Mutating a minibinder against the acetylase RimI

A histidine, its ring able both to pack and to hydrogen-bond, marks one end of the binding site on the ribosomal protein S18 acetylase RimI from Actinomycetes. The binder is a helical protein of 73 residues. Every structure here, and every gain, loss or tie, is computed rather than measured.

Target: MKIRRITDLDDVVAAGHLFDSTPLAEATQRFLDDERHHLLIAYVDDQPVGMVTGVEMTHPDKGTEMFVYELGVEEPFQKRGIAKALVSALGALGHSRGCHGMWTATGEDNAAAVATYSSVGAATEKGQVVFGWRWE

Starting design: SEEAAEKLIDALRDFKKKLKAGEDDEDALFDVINAAIELDEDEFDDDDEDERTAYLLQVIEILYSMIDEARAQ

Co-folded model of the target and the binder:
Amino acid sequence: MKIRRITDLDDVVAAGHLFDSTPLAEATQRFLDDERHHLLIAYVDDQPVGMVTGVEMTHPDKGTEMFVYELGVEEPFQKRGIAKALVSALGALGHSRGCHGMWTATGEDNAAAVATYSSVGAATEKGQVVFGWRWE
Amino acid sequence: SEEAAEKLIDALRDFKKKLKAGEDDEDALFDVINAAIELDEDEFDDDDEDERTAYLLQVIEILYSMIDEARAQ
Repeated sequence: MKIRRITDLDDVVAAGHLFDSTPLAEATQRFLDDERHHLLIAYVDDQPVGMVTGVEMTHPDKGTEMFVYELGVEEPFQKRGIAKALVSALGALGHSRGCHGMWTATGEDNAAAVATYSSVGAATEKGQVVFGWRWE
Repeated sequence: SEEAAEKLIDALRDFKKKLKAGEDDEDALFDVINAAIELDEDEFDDDDEDERTAYLLQVIEILYSMIDEARAQ
């Protein structure tokens, strides 16, 4: 297995099946043009089998932290440490770029995600409420 | 394997050298990560999930230490 940070549109397209929905061309280009957005892909036998995305979030009084936005590993390749490796690699990248921490949010009923994040040393916080606005 | 272990050691030395030079070298970072993954694959079976990441997680701790030490300078 090899993990790469993706900077090329062709590599995103070739790994399109790893995303919840097909990557949108304009959004993908904006993502790749912004150095604070990160896509890591795990390859087994040159096939993209897992991915993680993160974004550096900077606040004037808090500095910079990495937010883990999406993490996915294809079902045949699950339970082989690939998700752990992807999250660990993103953490190392974030740390090397000046992030003072990394965080994410997932549903309490998402046992696979909870197990992955706990296994790489994440502290759990409860009592958070997520608010959303939808335009159309 | 001794070959995979040597590759990891060389990658760690290169990354440390670049940190001391003040270089933000993403390629050197991923060389370390991928060398650690290769070492895990050489030492452990495909269906041993915890062992498949053993060297990688140790190497991640080493990378954090190196980065923190470089910043303290």

Binder helix 3 runs along a target helix from Lys84 to that histidine, His95. Binder helix 2 covers the neighbouring nonpolar patch and the target's first strand. Each trial mutates the working design, the best so far.

Trial 1. The mutations are Asp46→Glu, at a loop position with no lasting target contact, and Tyr64→Met, where the ring lies against target Gly91, Ala92 and His95. Incorporating them is predicted to leave affinity about the same, and neither is kept. Glu46 forms a salt bridge with target Arg80. Met64 packs against His95 alone and makes a backbone hydrogen bond with it, while binder Ile60 picks up target Ala92. The aromatic ring appears replaceable.

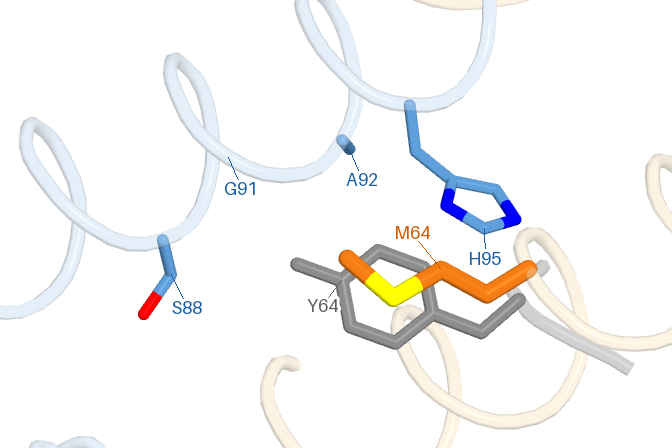
Tyr64→Met near target Gly91, Ala92 and His95, with the old side chain gray, the new one orange and target residues blue. In every panel, a dashed line is a polar contact in that particular model; the description keeps to bonds found in a majority of the models.

Trial 2. Ile37→Leu, Glu41→Asp and Asp68→Tyr go in together. Ile37 rests on target Met1 and Ile3, Glu41 packs against Met1 and hydrogen-bonds to its backbone, and Asp68 hydrogen-bonds to target His95. Predicted binding verdict: worsened, so the set is dropped. Leu37 keeps the same partners, but the shorter Asp41 retains only the hydrogen bond, and Tyr68 merely grazes His95. Losses at both ends of the site may contribute.

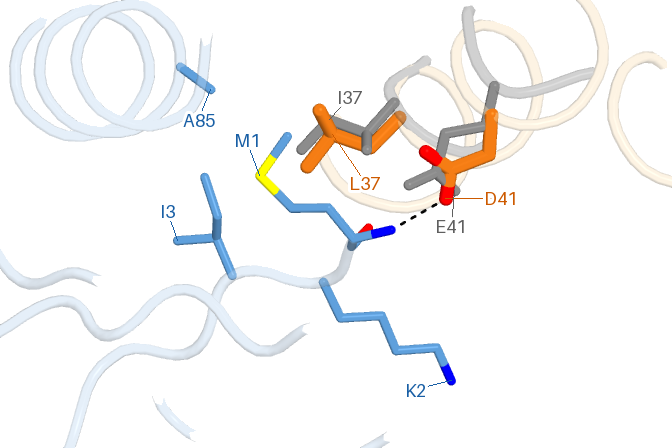
Ile37→Leu and Glu41→Asp beside target Met1, Lys2 and Ile3.

Trial 3. This trial combines Phe30→Ala, Ile60→Leu and Tyr64→Phe. Phe30 sits among target Ile3, Arg5, Leu40 and Leu93, Ile60 touches target Ser88, and Tyr64 covers target Gly91, Ala92 and His95. Flagging the set as probably far looser than the working design in the model; it is discarded. No reliable bound structure emerges, so new contacts cannot be read. Removing the Phe30 ring from its largely nonpolar patch is the most drastic change and the main suspect, though it is not tested alone.

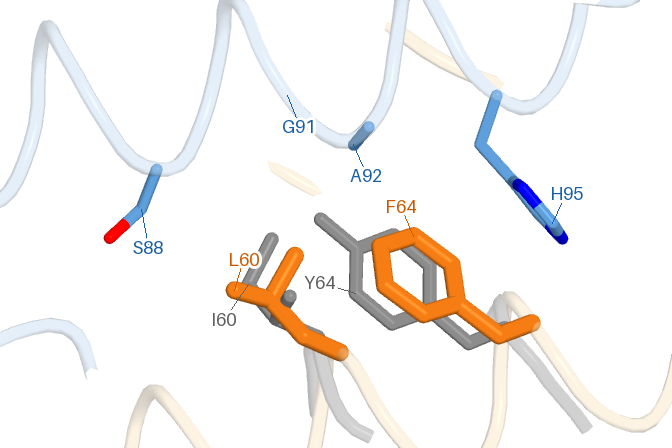
Tyr64→Phe and Ile60→Leu near target Ser88, Gly91, Ala92 and His95.

Trial 4. Glu49→Asp, Tyr64→Glu and Arg71→Met span helix 3. Glu49 lies along the target loop of Lys79, Arg80 and Gly81, Tyr64 packs beside target His95, and Arg71 hydrogen-bonds to the His95 backbone. Incorporating all three is not expected to alter affinity appreciably, and the working design stands. Asp49 keeps Arg80 and pairs with target Lys84. Glu64 still touches His95, while Met71 loses the hydrogen bond and only brushes the target. The new salt bridge may offset that loss, or these positions may simply be tolerant.

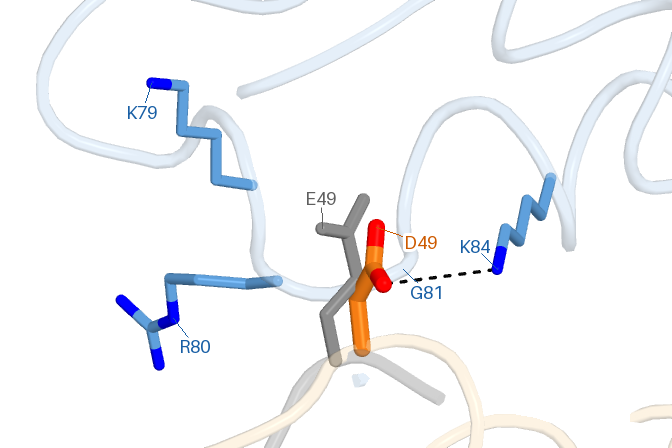
Glu49→Asp beside target Lys79, Arg80, Gly81 and Lys84.

Trial 5. Tyr64→Ser and Ile67→Val shrink two neighbours of target His95. Tyr64 also reaches target Gly91 and Ala92, and Ile67 reaches target Ser96. Computed binding verdict: steady, with neither mutation retained. Ser64 hydrogen-bonds to His95, and Val67 keeps both of the isoleucine's partners. Position 64 seems to need little bulk, perhaps because the histidine accepts either packing or a polar partner.

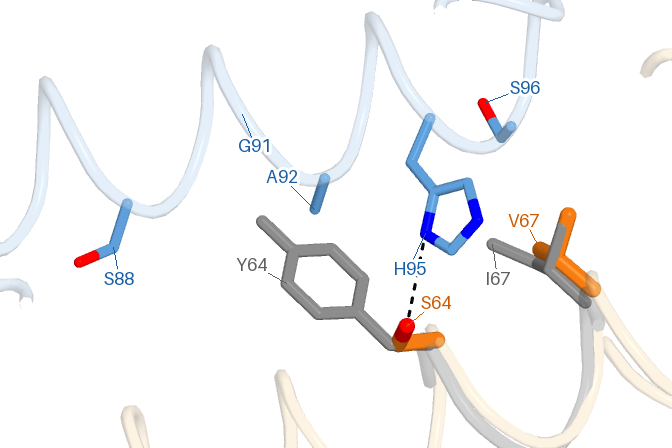
Ile67→Val and Tyr64→Ser near target Ala92, His95 and Ser96.

Trial 6. Ile33→Glu replaces a side chain resting on target Ala89, and Asp68→Glu lengthens one that hydrogen-bonds to target His95. Flagging the pair as probably much looser than the working design, by prediction; both are dropped. Glu68 keeps its hydrogen bond and adds packing. Glu33 still meets Ala89, but an alanine offers a carboxylate nothing to pair with, so burying that charge is the likelier cost. Binder Asp50 also loses its salt bridge to target Lys84, which pairs with binder Glu49 instead.

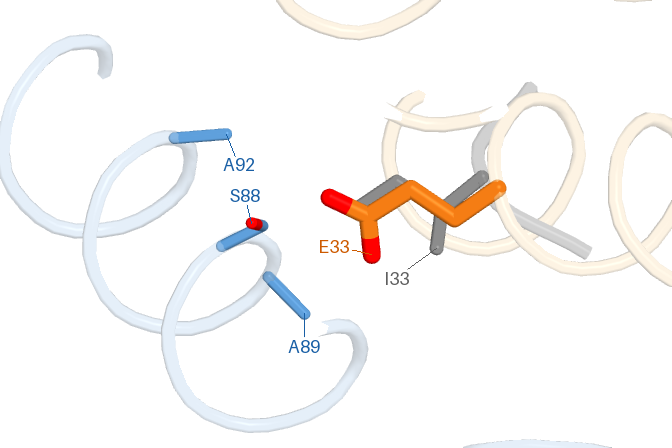
Ile33→Glu facing target Ser88, Ala89 and Ala92.

Trial 7. The mutations are Leu29→Ile and Ile33→Val, both in helix 2. Leu29 contacts target Ala92 and Leu93, and Ile33 contacts target Ala89. Incorporating them should, by the computation, leave affinity essentially unchanged, and they are not carried forward. Ile29 holds Ala92 but lets go of Leu93, and Val33 stays on Ala89. Set beside trial 6, this suggests that nonpolar character matters more than exact size at position 33.

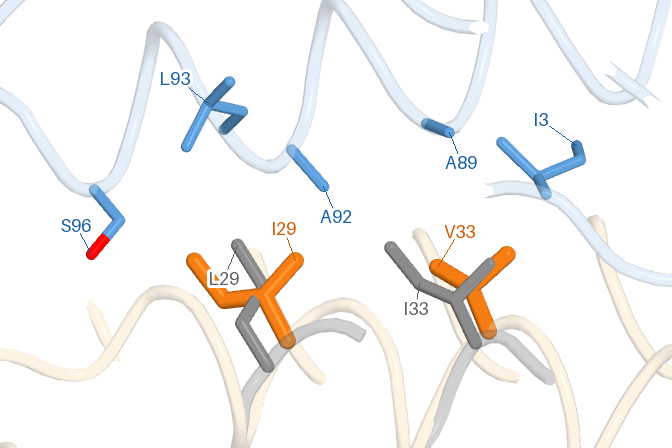
Leu29→Ile and Ile33→Val against target Ala89, Ala92 and Leu93.

Trial 8. Glu49→Tyr and Arg71→His put rings at opposite ends of helix 3. Glu49 lies against target Lys79, Arg80 and Gly81, and Arg71 hydrogen-bonds to the backbone of target His95. Modelled binding verdict: steady, so the working design stays. Tyr49 packs along Lys79 and Arg80, and His71 trades the hydrogen bond for contact with target Ser96. Both positions appear permissive, as edge positions often are.

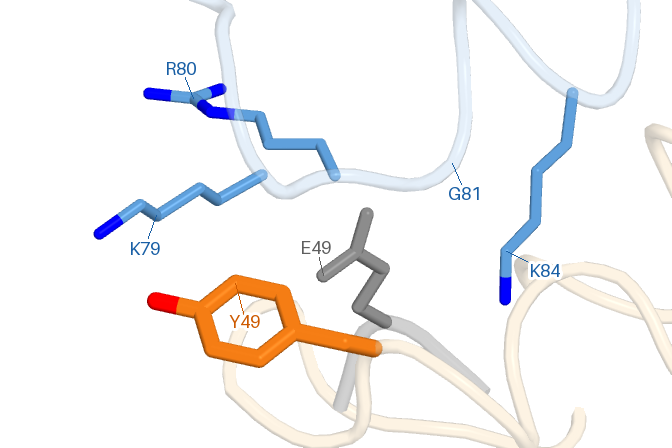
Glu49→Tyr beside target Lys79, Arg80 and Gly81.

Trial 9. Phe30→Tyr adds a hydroxyl to the ring held among target Ile3, Arg5, Leu40 and Leu93. Ile37→Val trims the side chain on target Met1 and Ile3. Flagging the pair as probably far looser than the working design in the prediction; neither is kept. The binder is not placed with any confidence. The hydroxyl may crowd the patch or lack a partner there, but reduced packing at position 37 could share the blame.

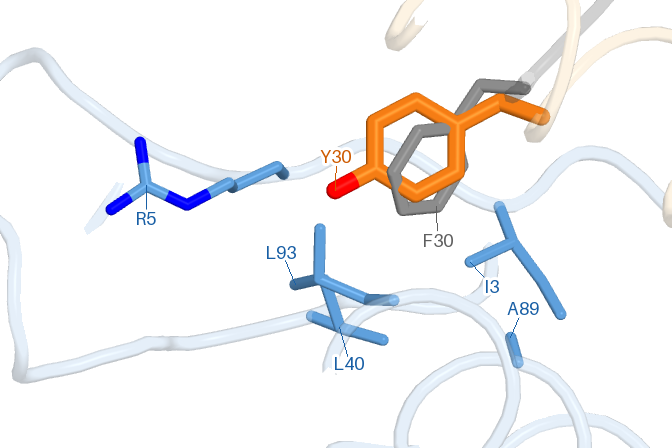
Phe30→Tyr among target Ile3, Arg5, Leu40 and Leu93.

Trial 10. Phe30→Arg and Ile37→Ala revisit the same positions, the first over target Ile3, Arg5, Leu40 and Leu93, the second over target Met1 and Ile3. Incorporating them is predicted to reduce affinity sharply, and they are discarded. Again the bound arrangement is too uncertain to interpret. Arginine would bring positive charge onto nonpolar residues and next to target Arg5, while alanine would cover little of the strand. Smaller, hydroxylated and charged replacements for Phe30 all accompany large losses, though always alongside other mutations.

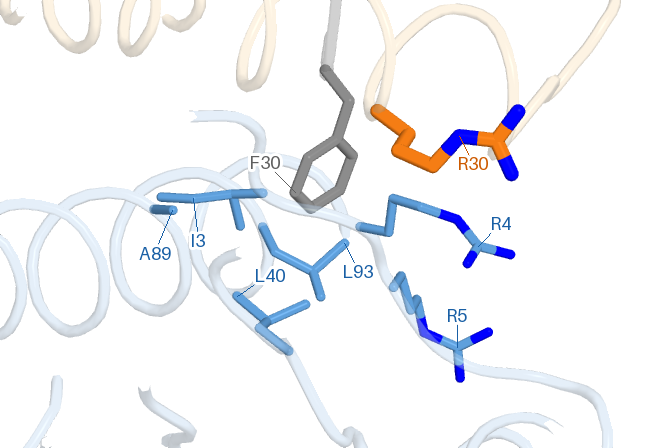
Phe30→Arg among target Ile3, Arg5, Leu40 and Leu93.

Trial 11. Leu57→Gln, Tyr64→Met and Ile67→Glu all lie in helix 3. Leu57 only skims target Ser88 and Val120, Tyr64 covers target Gly91, Ala92 and His95, and Ile67 packs against His95 and target Ser96. Predicted binding verdict: improved, and all three enter the working design. Gln57 hydrogen-bonds to Ser88. Glu67 keeps the isoleucine's packing and adds hydrogen bonds to His95 and Ser96, while Met64 rests on His95. Since Met64 is part of a tie in trial 1, matching polar side chains to polar target residues is the likelier source of the gain, although no mutation is isolated.

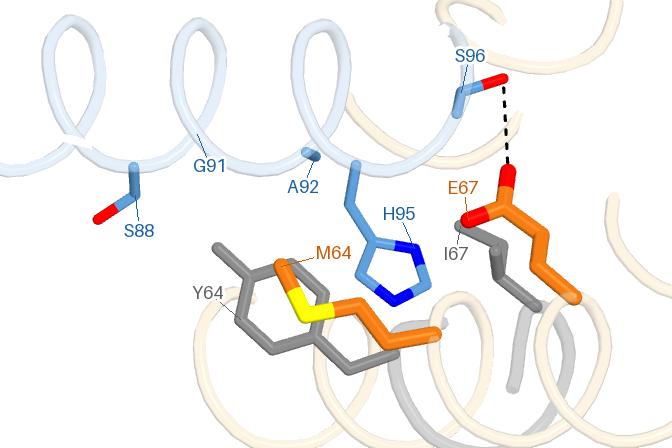
Ile67→Glu and Tyr64→Met near target Ala92, His95 and Ser96.

Trial 12. Leu29→Trp and Arg52→Trp introduce two large rings. In the working design, Leu29 touches target Leu93, and Arg52 scarcely reaches target Arg80. Flagging the pair as probably much looser than the working design, as modelled; it is set aside. Trp29 spreads over target Ala92, Leu93 and Ser96. Trp52 meets target Met1, Gly81 and Ala85 and hydrogen-bonds to the Arg80 backbone. However, binder Ile33 leaves target Ala89, and binder Thr53 loses a hydrogen bond to target Lys84. The added bulk may prop the helices away from a close fit.

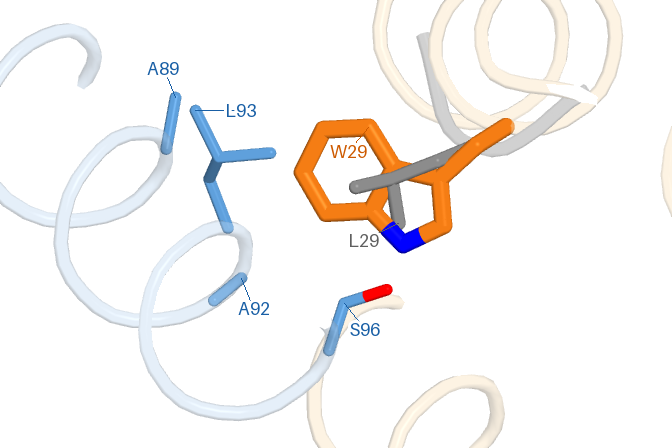
Leu29→Trp against target Ala92, Leu93 and Ser96.

Trial 13. Asp45→Pro and Asp47→Gly fall in the acidic loop before helix 3, where neither aspartate makes lasting contact with the target. Incorporating them is predicted to boost affinity, and both join the working design. The new residues also stay clear of the target, but nearby binder Arg52 now packs against target Arg80 and hydrogen-bonds to its backbone. The effect is presumably indirect. Proline restricts the backbone, glycine permits unusual turns, and removing two acids may ease repulsion within the loop.

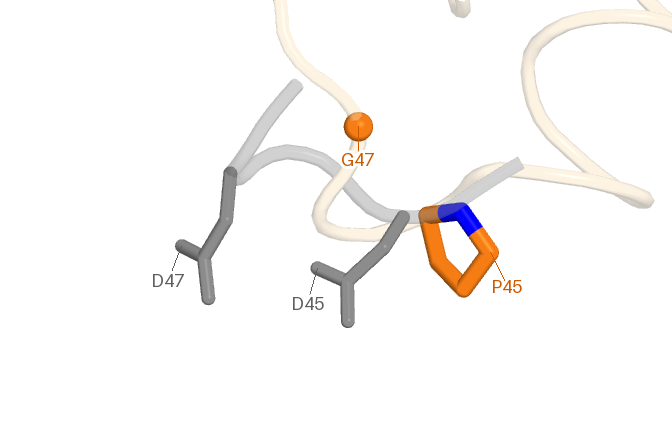
Asp45→Pro and Asp47→Gly, with no target residue close enough to be drawn.

Trial 14. Lys16→Arg changes a helix 1 residue with no stable target contact. Thr53→Val swaps a hydroxyl for a methyl against target Gly81 and Lys84. Computed binding verdict: steady, and neither is adopted. Arg16 stays off the interface, Val53 extends its packing to target Ala85, and binder Glu49 gains a salt bridge to Lys84. Valine and threonine have similar shapes, which may explain the tie.

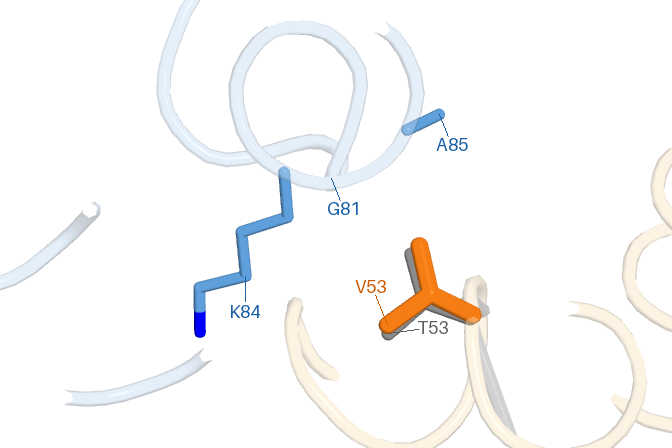
Thr53→Val against target Gly81, Lys84 and Ala85.

Trial 15. Thr53→Val returns, again at target Gly81 and Lys84, with Ala4→Leu and Tyr55→Leu at positions that do not engage the target. Flagging the set as probably indistinguishable from the working design in predicted binding; it is not kept. Neither leucine finds a target partner. Val53 again reaches target Ala85 and binder Glu49 pairs with Lys84, but binder Gln57 loses its hydrogen bond to target Ser88. Small gains and losses may cancel.

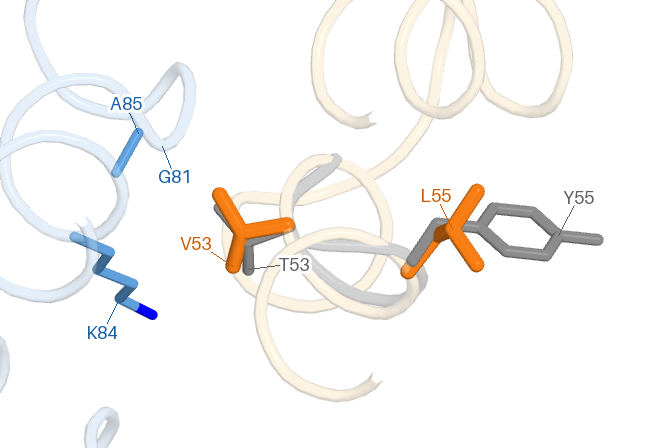
Thr53→Val and Tyr55→Leu, with target Gly81, Lys84 and Ala85.

Trial 16. Asp25→Ala and Asp46→Glu alter loop residues without persistent target contacts, while Thr53→Val again replaces the threonine on target Gly81 and Lys84. Incorporating them is expected to make little difference to affinity, and the working design stands. Both loop positions remain unengaged, and Val53 touches only Lys84. Binder Glu49 pairs with Lys84, while the hydrogen bonds from binder Arg52 and Gln57 disappear. The tie suggests that neither bond is indispensable.

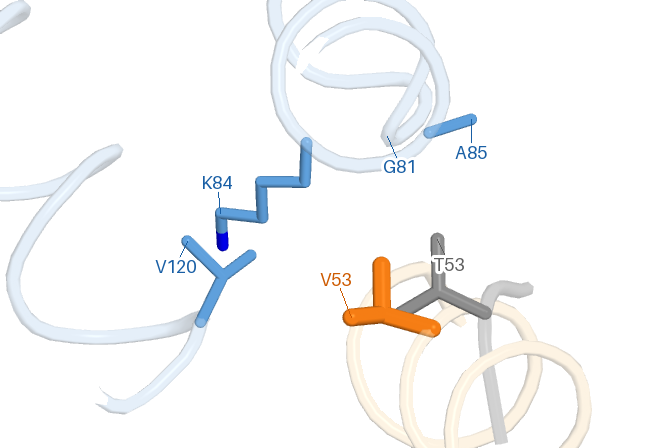
Thr53→Val near target Gly81, Lys84 and Ala85.

The best design overall comes from trial 13 and carries Asp45→Pro, Asp47→Gly, Leu57→Gln, Tyr64→Met and Ile67→Glu. It is predicted to bind far better than the start, with a confidently modelled interface.

Final design: SEEAAEKLIDALRDFKKKLKAGEDDEDALFDVINAAIELDEDEFPDGDEDERTAYLQQVIEILMSMEDEARAQ

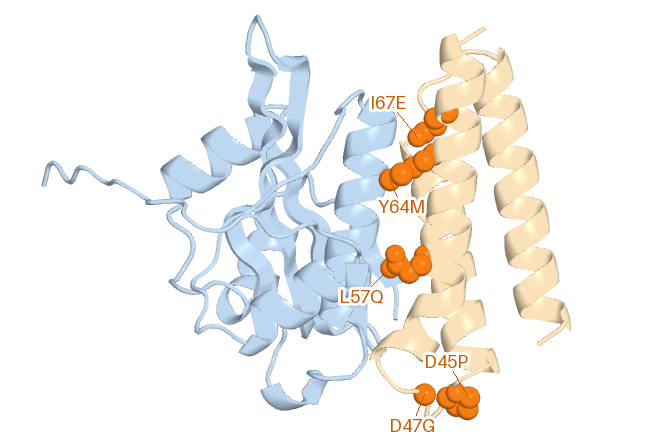
The whole final complex, with the target pale blue, the binder pale orange and side chains that differ from the start as orange spheres.

For this target, the predictions favor a closely fitted nonpolar face on binder helix 2: Phe30 among target Ile3, Arg5, Leu40 and Leu93, modest aliphatic residues at 29 and 33, and Ile37 on target Met1 and Ile3. Around it, binder Asn34 and Glu41 hydrogen-bond to the target backbone, and binder Glu26 pairs with target Arg5.

On helix 3, they favor polar partners for polar target residues: Glu67 at target His95 and Ser96, Asp68 at His95, Gln57 at target Ser88, and an acid near target Lys84. Binder positions 49, 53, 64 and 71 accept alternatives, and Pro45 with Gly47 suits the preceding loop. The predictions argue against replacing Phe30, burying charge at 33, or placing tryptophans at 29 and 52 together, though each warning rests on combined mutations.